The target is a type III secretion system chaperone from Comamonadaceae.

Target sequence: MNAVASSQPYSPQQVLAQAFDLEPALLFSETGQGQIQLDGALLHLQLYQENANVLLLMADLGQLPANDRRVIYQQMLVANSGWSALAGGALCTNESGERALLRLRLDLNTLDSEKLTHWLTAFVTAAEHWAAQLGAASPVHDQHAGAITASPQSVAFLHPIHLA

Starting nanobody, numbered sequentially rather than by an antibody scheme: QVQLVESGGSLVQPGGSLRLSCAASGRTFSILTMGWFRQAPGKEREFVAAIRLIGGITNYADSAKGRFTLSRDNTKNTVYLQMNSLKPDDTAVYYCAAANVLRLRLREETVAYWGQGTQVTVSS

This is the structural model for those sequences.
């Protein structure tokens, strides 16, 4: 198999929206923000294409059980010692420690459409797995893609100021 | 450019078990989800189960939950449907399906590639 090298520009918006069977305008705002309700997690996306050409992924895995949080945090720390189980991302909490998050930053300059699709798939799969594994409160059953409501705390992690 | 080859369909008694397989070949790296639909005589084709190839997360139709298990081998492009506690209502042609989308609950219109189908008959 020949080494794959991509010199062709691609549309991250189209690749990402197509993976969820959406048109890009239904997924992304004019500022590059998007959100998708997954089975077990709420996925936030932020594209920055002017300067950094970066995709930020953040999955809100839900509220952790109130009991045994020390054990849960230890489980999360142990999970972070492995590379493949988190799709190269980081498992963490919001500021209050009550919600679990999975986060990943992708440099779009190093990817093509196939590699971006691969990393997105691995991330979504890891998010759904860890939402279940940590006992986080599951999202309400939802048949709609492109859920529009974003958590203010989750959106703050994706704000452009955090990239500068 | 993707071919799906099913196997394993046969005649089985009620309460019995059967394992179907589907192997994908060709330019498969765009395939994100694989699964199974079935079509009983005189009925519309219906979703049975799907698995996301990376990570192995599954989704099942209500009629399959608890009785059917969808899995994949250590390579990424062969999936298996283990069917236990089979009932006459499970009699159908089972179709392997592959899609370029992450959603596990597939619809017919989002399926990119279909197999030719394998007959499962549950009868005493």
């Amino acid at each position: 198999m020949n080494a794959v090298a991509s010199s062709q520009p691609y549309s991250p918006q189209q690749v990402l929206a197509q993976a969820f069977d959406l048109e890009p305008a239904l997924l992304f705002s004019e500022t590059g923000q998007g959100q998708i309700q997954l089975d077990g997690a709420l996925l936030h996306l932020q594209l920055y294409q002017e300067n950094a050409n970066v995709l930020l992924l953040m999955a809100d895995l839900g509220q952790l059980p109130a009991n045994d949080r020390r054990v849960i945090y230890q489980q999360m720390l142990v999970a972070n010692s492995g590379w493949s189980a988190l799709a190269g991302g980081a498992l963490c909490t919001n500021e209050s420690g009550e919600r679990a998050l999975l986060r990943l930053r992708l440099d779009l300059n190093t990817l093509d459409s196939e590699k971006l699709t691969h990393w997105l798939t691995a991330f979504v799969t890891a998010a759904e797995h860890w939402a279940a594994q940590l006992g986080a409160a599951s999202p309400v059953h939802d048949q709609h893609a492109g859920a529009i409501t974003a958590s203010p705390q989750s959106v703050a992690f994706l704000h452009p100021i955090h990239l500068a | 450019q993707v071919q799906l080859v099913e196997s394993g369909g046969s005649l089985v008694q009620p309460g019995g078990s059967l394992r179907l397989s589907c192997a994908a070949s060709g330019r498969t790296f765009s395939i994100l989800t694989m699964g199974w639909f079935r079509q009983a005589p005189g009925k519309e084709r219906e979703f049975v189960a799907a698995i996301r190839l990376i990570g192995g997360i599954t989704n099942y139709a209500d009629s399959a939950k608890g009785r059917f298990t969808l899995s994949r081998d250590n390579t990424k492009n062969t999936v298996y449907l283990q069917m236990n506690s089979l009932k006459p209502d499970d009699t159908a042609v089972y179709y392997c399906a592959a899609a370029n989308v992450l959603r596990l609950r597939l619809r017919e219109e989002t399926v990119a590639y279909w197999g030719q189908g394998t007959q499962v008959t549950v009868s005493s």

All structures and effects on binding described here are computed predictions, not laboratory measurements.

## Trial 1: Position 102

Q: What does Leu102Met in the binder's CDR3 do?

A: It scores above the starting design and becomes the incumbent, the best design so far. The start has no reliable placement on the target. Met102 now forms a backbone-to-backbone hydrogen bond with target Ala19 and nestles against Ala19, Phe20, Leu120, Thr121 and Val124. Its flexible, unbranched side chain plausibly suits this largely hydrophobic helical patch.

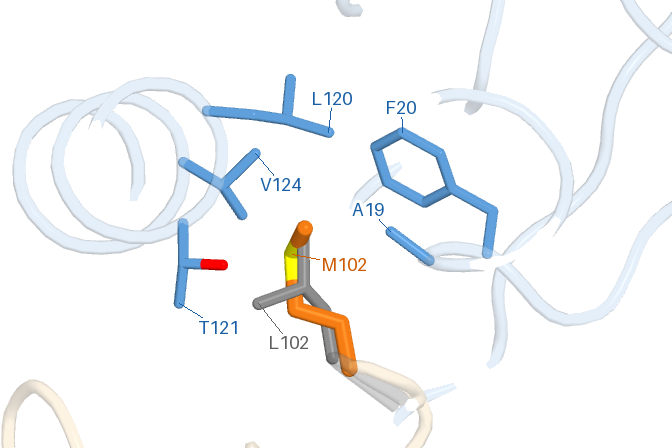
Leu102Met, with the old side chain gray, the new one orange, and target Ala19, Phe20, Leu120, Thr121 and Val124 blue. Dashes in these pictures mark polar contacts in a single prediction; a bond that most other predictions lack is treated as absent in the text.

## Trial 2: Positions 32 and 54

Q: How does the binder fare with Leu32Trp in CDR1 and Ile54Val in CDR2?

A: It scores far below the incumbent, and both are dropped. Leu32 rests against target Ala19 and Thr117, while Ile54 meets target His118, Thr121 and Ala122 and hydrogen-bonds through its backbone to Thr125. The variant cannot be placed reliably. Tryptophan may crowd the interface or the shorter valine may leave a gap, but their effects are not separated.

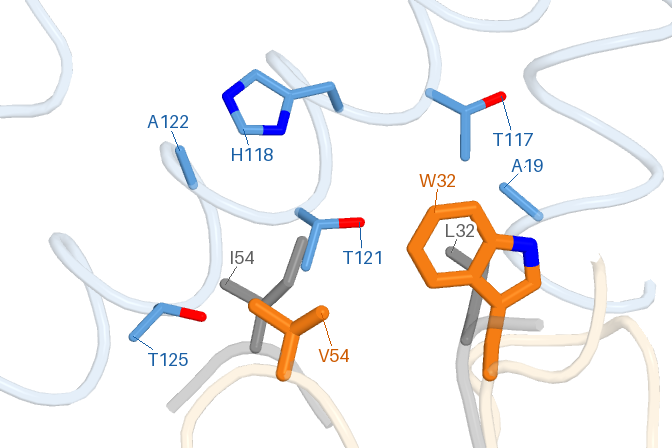
Leu32Trp and Ile54Val with target Ala19, Thr117, His118, Thr121, Ala122 and Thr125.

## Trial 3: Position 54

Q: What if Ile54Gly removes that CDR2 side chain altogether?

A: The variant scores about level with the incumbent, which keeps Ile54. Isoleucine's packing gives way to glancing contact with target Thr121 and Thr125, and binder Arg52 stops leaning on target Thr121. The contacts do not explain why these losses are tolerated.

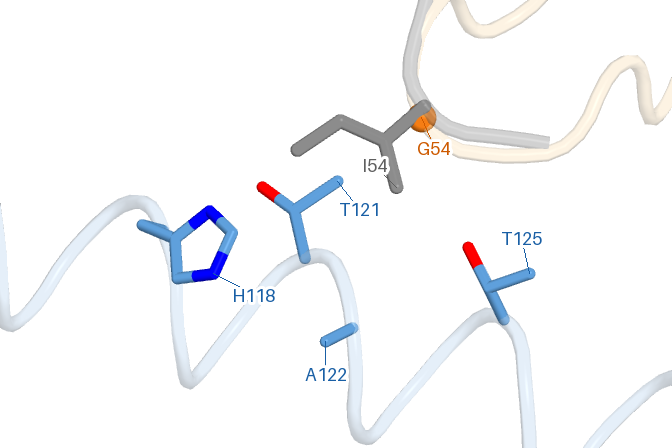
Ile54Gly with target His118, Thr121, Ala122 and Thr125.

## Trial 4: Position 105

Q: What follows from Arg105Ser in the binder's CDR3?

A: Predicted affinity is essentially unchanged, and Arg105 stays. Neither residue touches the target consistently, which probably explains why size and charge matter little in this swap.

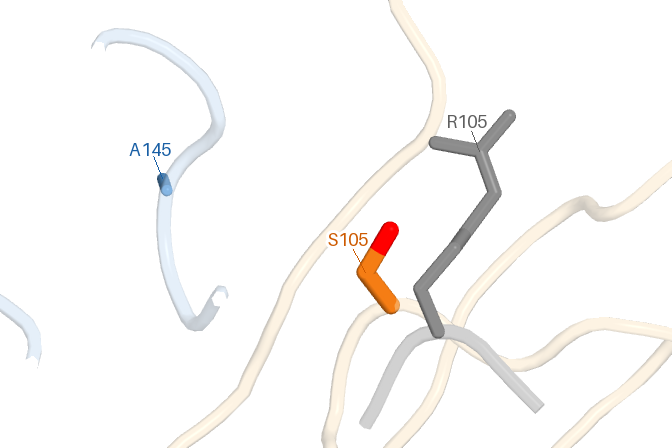
Arg105Ser with target Ala145.

## Trial 5: Positions 32 and 101

Q: What happens with Leu32Asn in CDR1 and Val101Pro in CDR3?

A: The pair is expected to reduce affinity and is not kept. In the incumbent, Leu32 contacts target Ala19 and Thr117, and Val101 contacts target Asp21. The variant has no dependable binding orientation. Asparagine gives up hydrophobic surface, and proline may constrain the backbone beside binder Met102. Either could be responsible.

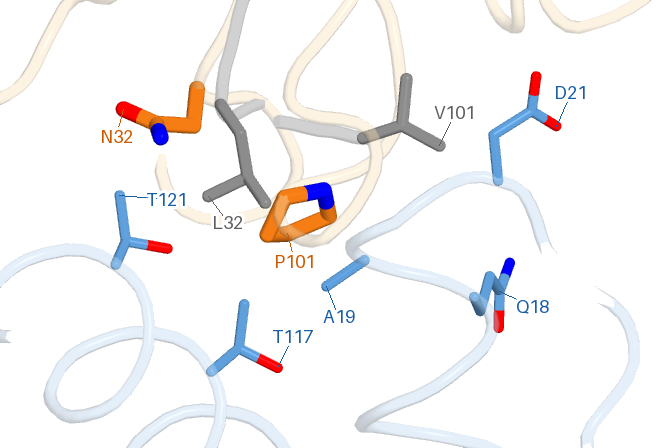
Leu32Asn and Val101Pro overlaid on the incumbent's pose, with target Gln18, Ala19, Asp21, Thr117 and Thr121.

## Trial 6: Position 52

Q: What does the charge reversal Arg52Asp do in the binder's CDR2?

A: It scores far below the incumbent, so Arg52 remains. Arginine lies against target Thr121 and forms a salt bridge with Glu128, whereas the complex with aspartate is uncertain. A short, negative side chain would likely lose the packing and repel that glutamate.

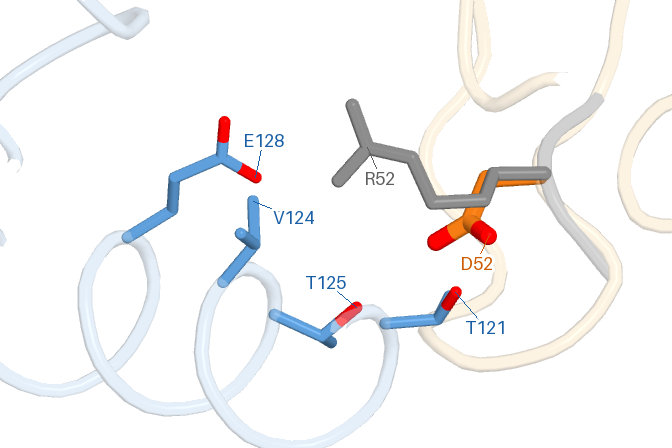
Arg52Asp overlaid on the incumbent's pose, with target Thr121, Val124, Thr125 and Glu128.

## Trial 7: Positions 29 and 102

Q: How do Phe29Ser in CDR1 and Met102Leu in CDR3 fare together?

A: Reduced affinity is expected, and the incumbent stands. Its Phe29 contacts target Glu114 and its Met102 occupies the hydrophobic patch, but the variant finds no convincing placement. Leucine undoes the substitution from trial 1, which may be enough to explain this, so the cost of losing the aromatic ring is unknown.

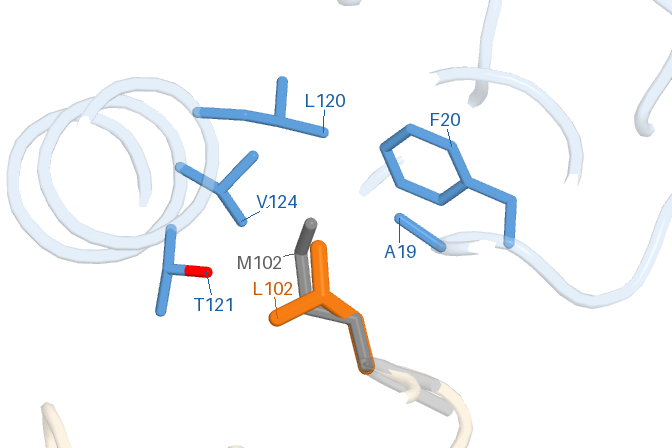
Met102Leu with target Ala19, Phe20, Leu120, Thr121 and Val124.

## Trial 8: Positions 32 and 100

Q: What comes of Leu32Thr in CDR1 with Asn100Lys in CDR3?

A: The pair is expected to enhance affinity, and both enter the incumbent. Binder position 32 trades contact with target Ala19 and Thr117 for Thr121. Where Asn100 only grazes target Gln18 and Ala19, the longer Lys100 settles against Gln18.

Elsewhere, binder Arg27 gains a salt bridge with target Glu114, binder Ser30 comes to rest against the same glutamate, and binder Val101 leaves target Asp21. These changes suggest a modest reseating of the binder, which this trial cannot credit to either substitution alone.

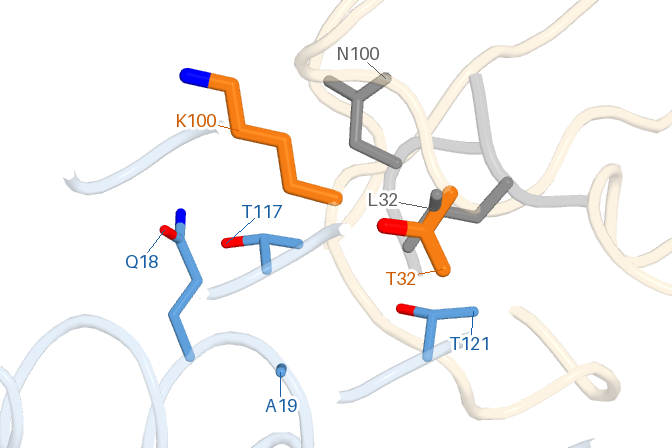
Leu32Thr and Asn100Lys with target Gln18, Ala19, Thr117 and Thr121.

## Trial 9: Position 54

Q: What does Ile54Gly in CDR2 do on this incumbent?

A: It scores far below the incumbent and is discarded. Ile54 lies along target His118, Thr121, Ala122 and Thr125, and with glycine no trustworthy complex emerges. The same substitution is neutral in trial 3, so the binder carrying Thr32 and Lys100 appears to depend more on this packing. Tolerance in one design need not carry over to the next.

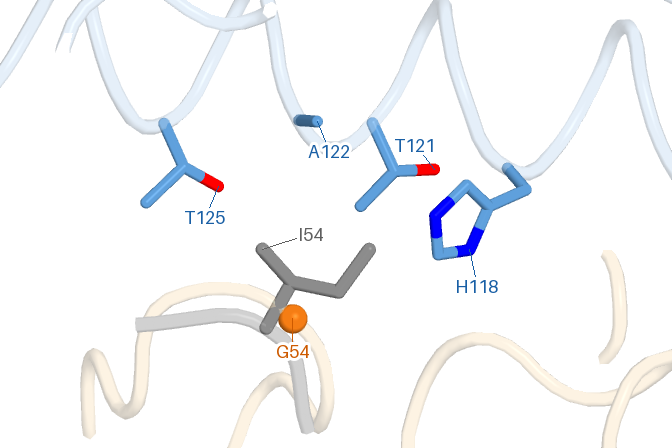
Ile54Gly overlaid on the incumbent's pose, with target His118, Thr121, Ala122 and Thr125.

## Trial 10: Position 55

Q: How does the binder respond to Gly55Asn in CDR2?

A: The substitution is expected to reduce affinity sharply, so Gly55 stays. Glycine only brushes target Thr125, yet asparagine leaves the binder's placement unresolved. So faint a contact explains little, though the loop may need glycine's small size or backbone freedom.

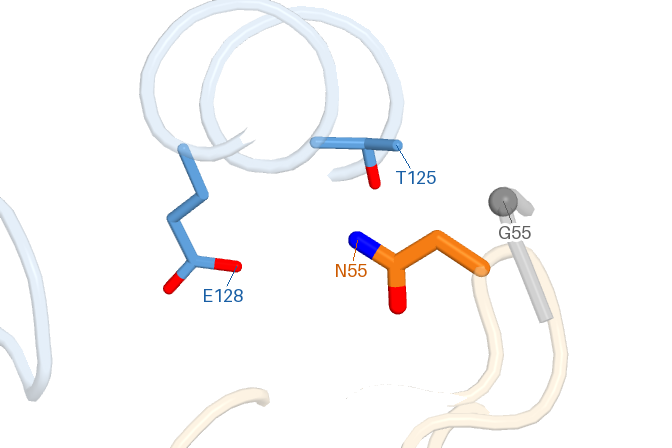
Gly55Asn with target Thr125 and Glu128.

## Trial 11: Position 100

Q: What if Lys100Asn restores the original CDR3 residue?

A: The variant scores far below the incumbent, which retains Lys100. Lysine lies against target Gln18, while the asparagine version has no reliable fit. This isolates one half of trial 8: with binder Thr32 present, Lys100 matters, perhaps through its reach or its effect on loop shape.

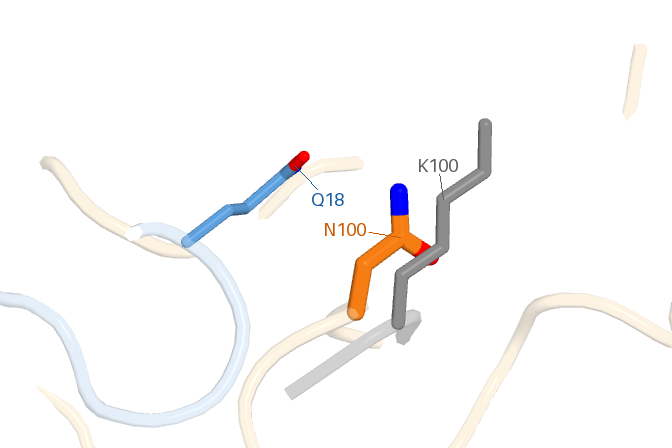
Lys100Asn with target Gln18.

## Trial 12: Position 57

Q: What is the effect of Ile57Arg in the binder's CDR2?

A: It scores above the incumbent and is carried forward. Isoleucine merely skims target Thr125 and Glu128. Arginine reaches Asp39 in a target loop, lying against it and forming salt bridges with both it and the helical Glu128. A long, positive side chain seems well matched to these acids, even though binder Lys100 loosens its contact with target Gln18.

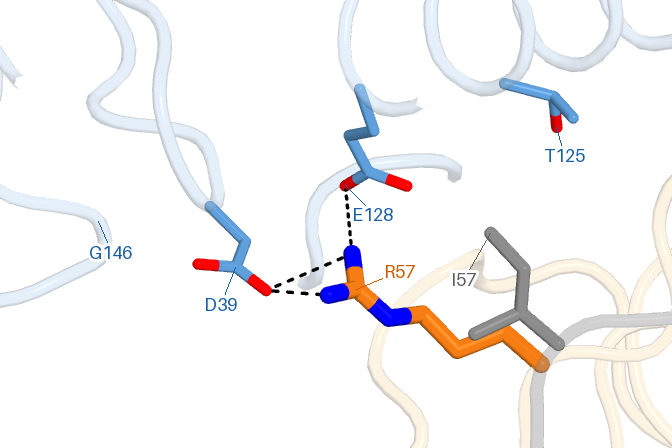
Ile57Arg with target Asp39, Thr125, Glu128 and Gly146.

## Trial 13: Positions 30 and 102

Q: What do Ser30Lys in CDR1 and Met102Gly in CDR3 do together?

A: They are expected to reduce affinity greatly, and neither is kept. The incumbent sets Ser30 against target Glu114 and Met102 in the hydrophobic patch, while the variant cannot be positioned with confidence. Glycine would leave that patch uncovered, a likely cause, although lysine's bulk could also interfere despite its complementary charge.

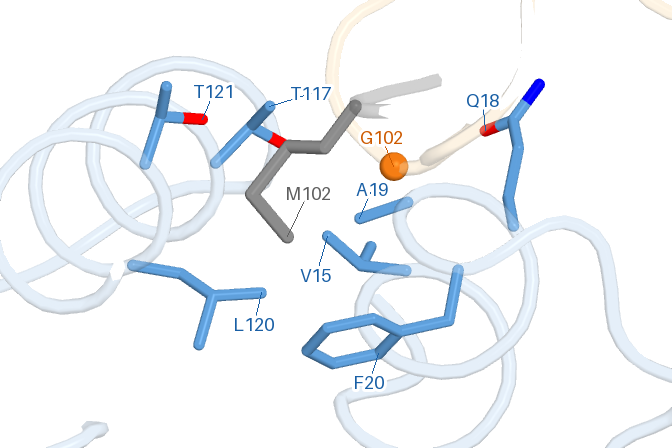
Met102Gly overlaid on the incumbent's pose, with target Val15, Gln18, Ala19, Phe20, Thr117, Leu120 and Thr121.

## Trial 14: Position 57

Q: How does Arg57Asn in the binder's CDR2 compare?

A: It scores far below the incumbent, so Arg57 stays. The salt bridges to target Asp39 and Glu128 disappear, and the short, neutral asparagine scarcely reaches Thr125 and Glu128. Binder Ser30 and Thr32 lose their respective contacts with target Glu114 and Thr121, while binder Ile54 exchanges target Thr125 for His118. Arginine's charge pairing thus appears to help seat CDR1 as well as CDR2.

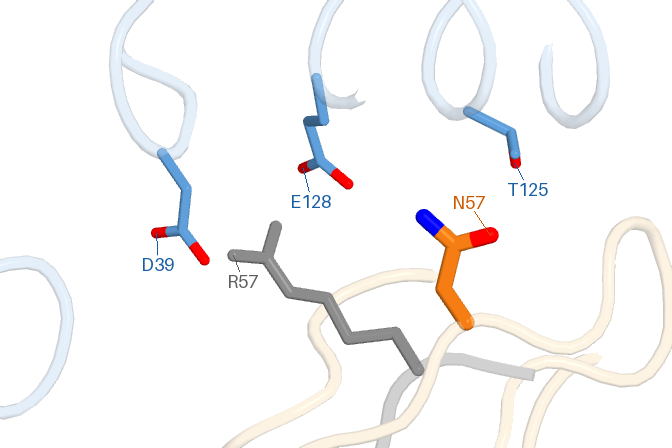
Arg57Asn with target Asp39, Thr125 and Glu128.

## Trial 15: Positions 100 and 102

Q: What results from Lys100Val and Met102Leu, both in CDR3?

A: The pair scores below the incumbent and is set aside. Val100 rests against target Gln18, where Lys100 has only light contact with Gln18, Ala19 and Thr117. Leu102 keeps methionine's backbone hydrogen bond and all its packing partners, so leucine can occupy the patch in this design. The contacts do not explain the decline.

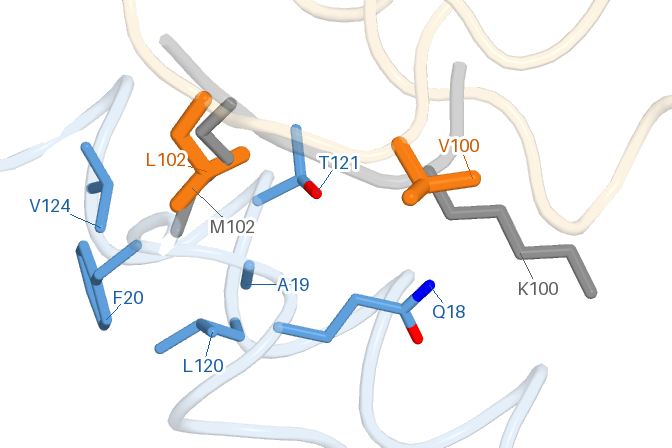
Lys100Val and Met102Leu with target Gln18, Ala19, Phe20, Leu120, Thr121 and Val124.

## Trial 16: Position 101

Q: What does Val101Thr do in the binder's CDR3?

A: It is expected to enhance affinity and joins the incumbent. Valine, by now back against target Asp21, gives way to a threonine that hydrogen-bonds to the backbone of target Ala19. Threonine has a similar shape but carries a hydroxyl, which plausibly steadies the loop beside binder Met102. Binder Ile54, Lys100 and Arg103 also gain packing against target His118, Gln18 and Asp21, respectively.

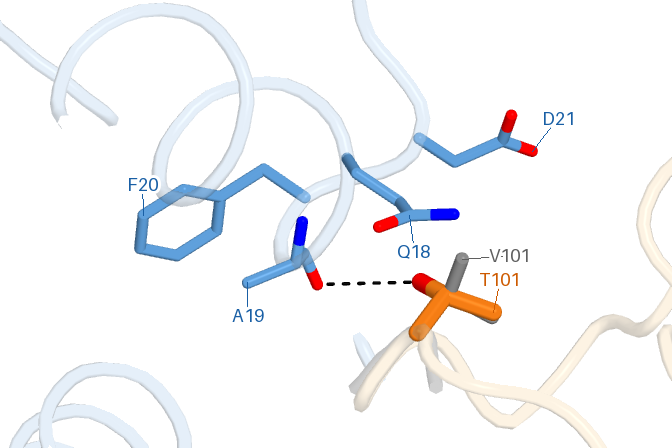
Val101Thr with target Gln18, Ala19, Phe20 and Asp21.

## The resulting design

The best design carries Leu32Thr, Ile57Arg, Asn100Lys, Val101Thr and Leu102Met. It scores far above the start and has a confidently predicted interface.

Final sequence: QVQLVESGGSLVQPGGSLRLSCAASGRTFSITTMGWFRQAPGKEREFVAAIRLIGGRTNYADSAKGRFTLSRDNTKNTVYLQMNSLKPDDTAVYYCAAAKTMRLRLREETVAYWGQGTQVTVSS

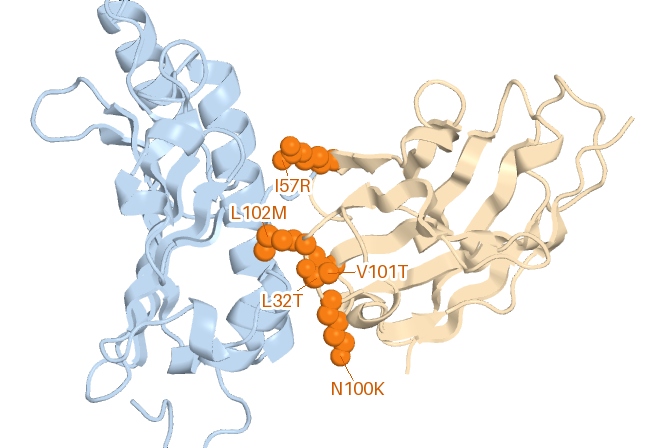
The whole final complex, with the target pale blue, the binder pale orange and side chains that differ from the start as orange spheres.

## What this target wants from a binder

In CDR3, the predictions favor a flexible hydrophobic side chain, Met102, on the patch formed by target Ala19, Phe20, Leu120, Thr121 and Val124. Its backbone and the small, polar Thr101 both hydrogen-bond to target Ala19. The long Lys100 reaches target Gln18, while binder Arg103, Arg107 and Thr110 meet target Asp21, with Arg107 forming a salt bridge.

In CDR2, they favor long, positive side chains, with Arg52 pairing with target Glu128 and Arg57 with target Asp39 and Glu128. Binder Ile54 supplies hydrophobic bulk along the helical surface from target His118 to Thr125, with glycine preferred beside it. In CDR1, Arg27, Phe29 and Ser30 gather around target Glu114, and the compact Thr32 meets target Thr121, though none of these is tested alone.

The predictions argue against aspartate at binder position 52, asparagine at 55, 57 or 100, and glycine at 54 once Thr32 and Lys100 are present. Tryptophan or asparagine at 32, proline at 101 and glycine at 102 also look unfavorable, with the caution that each appears only alongside another substitution.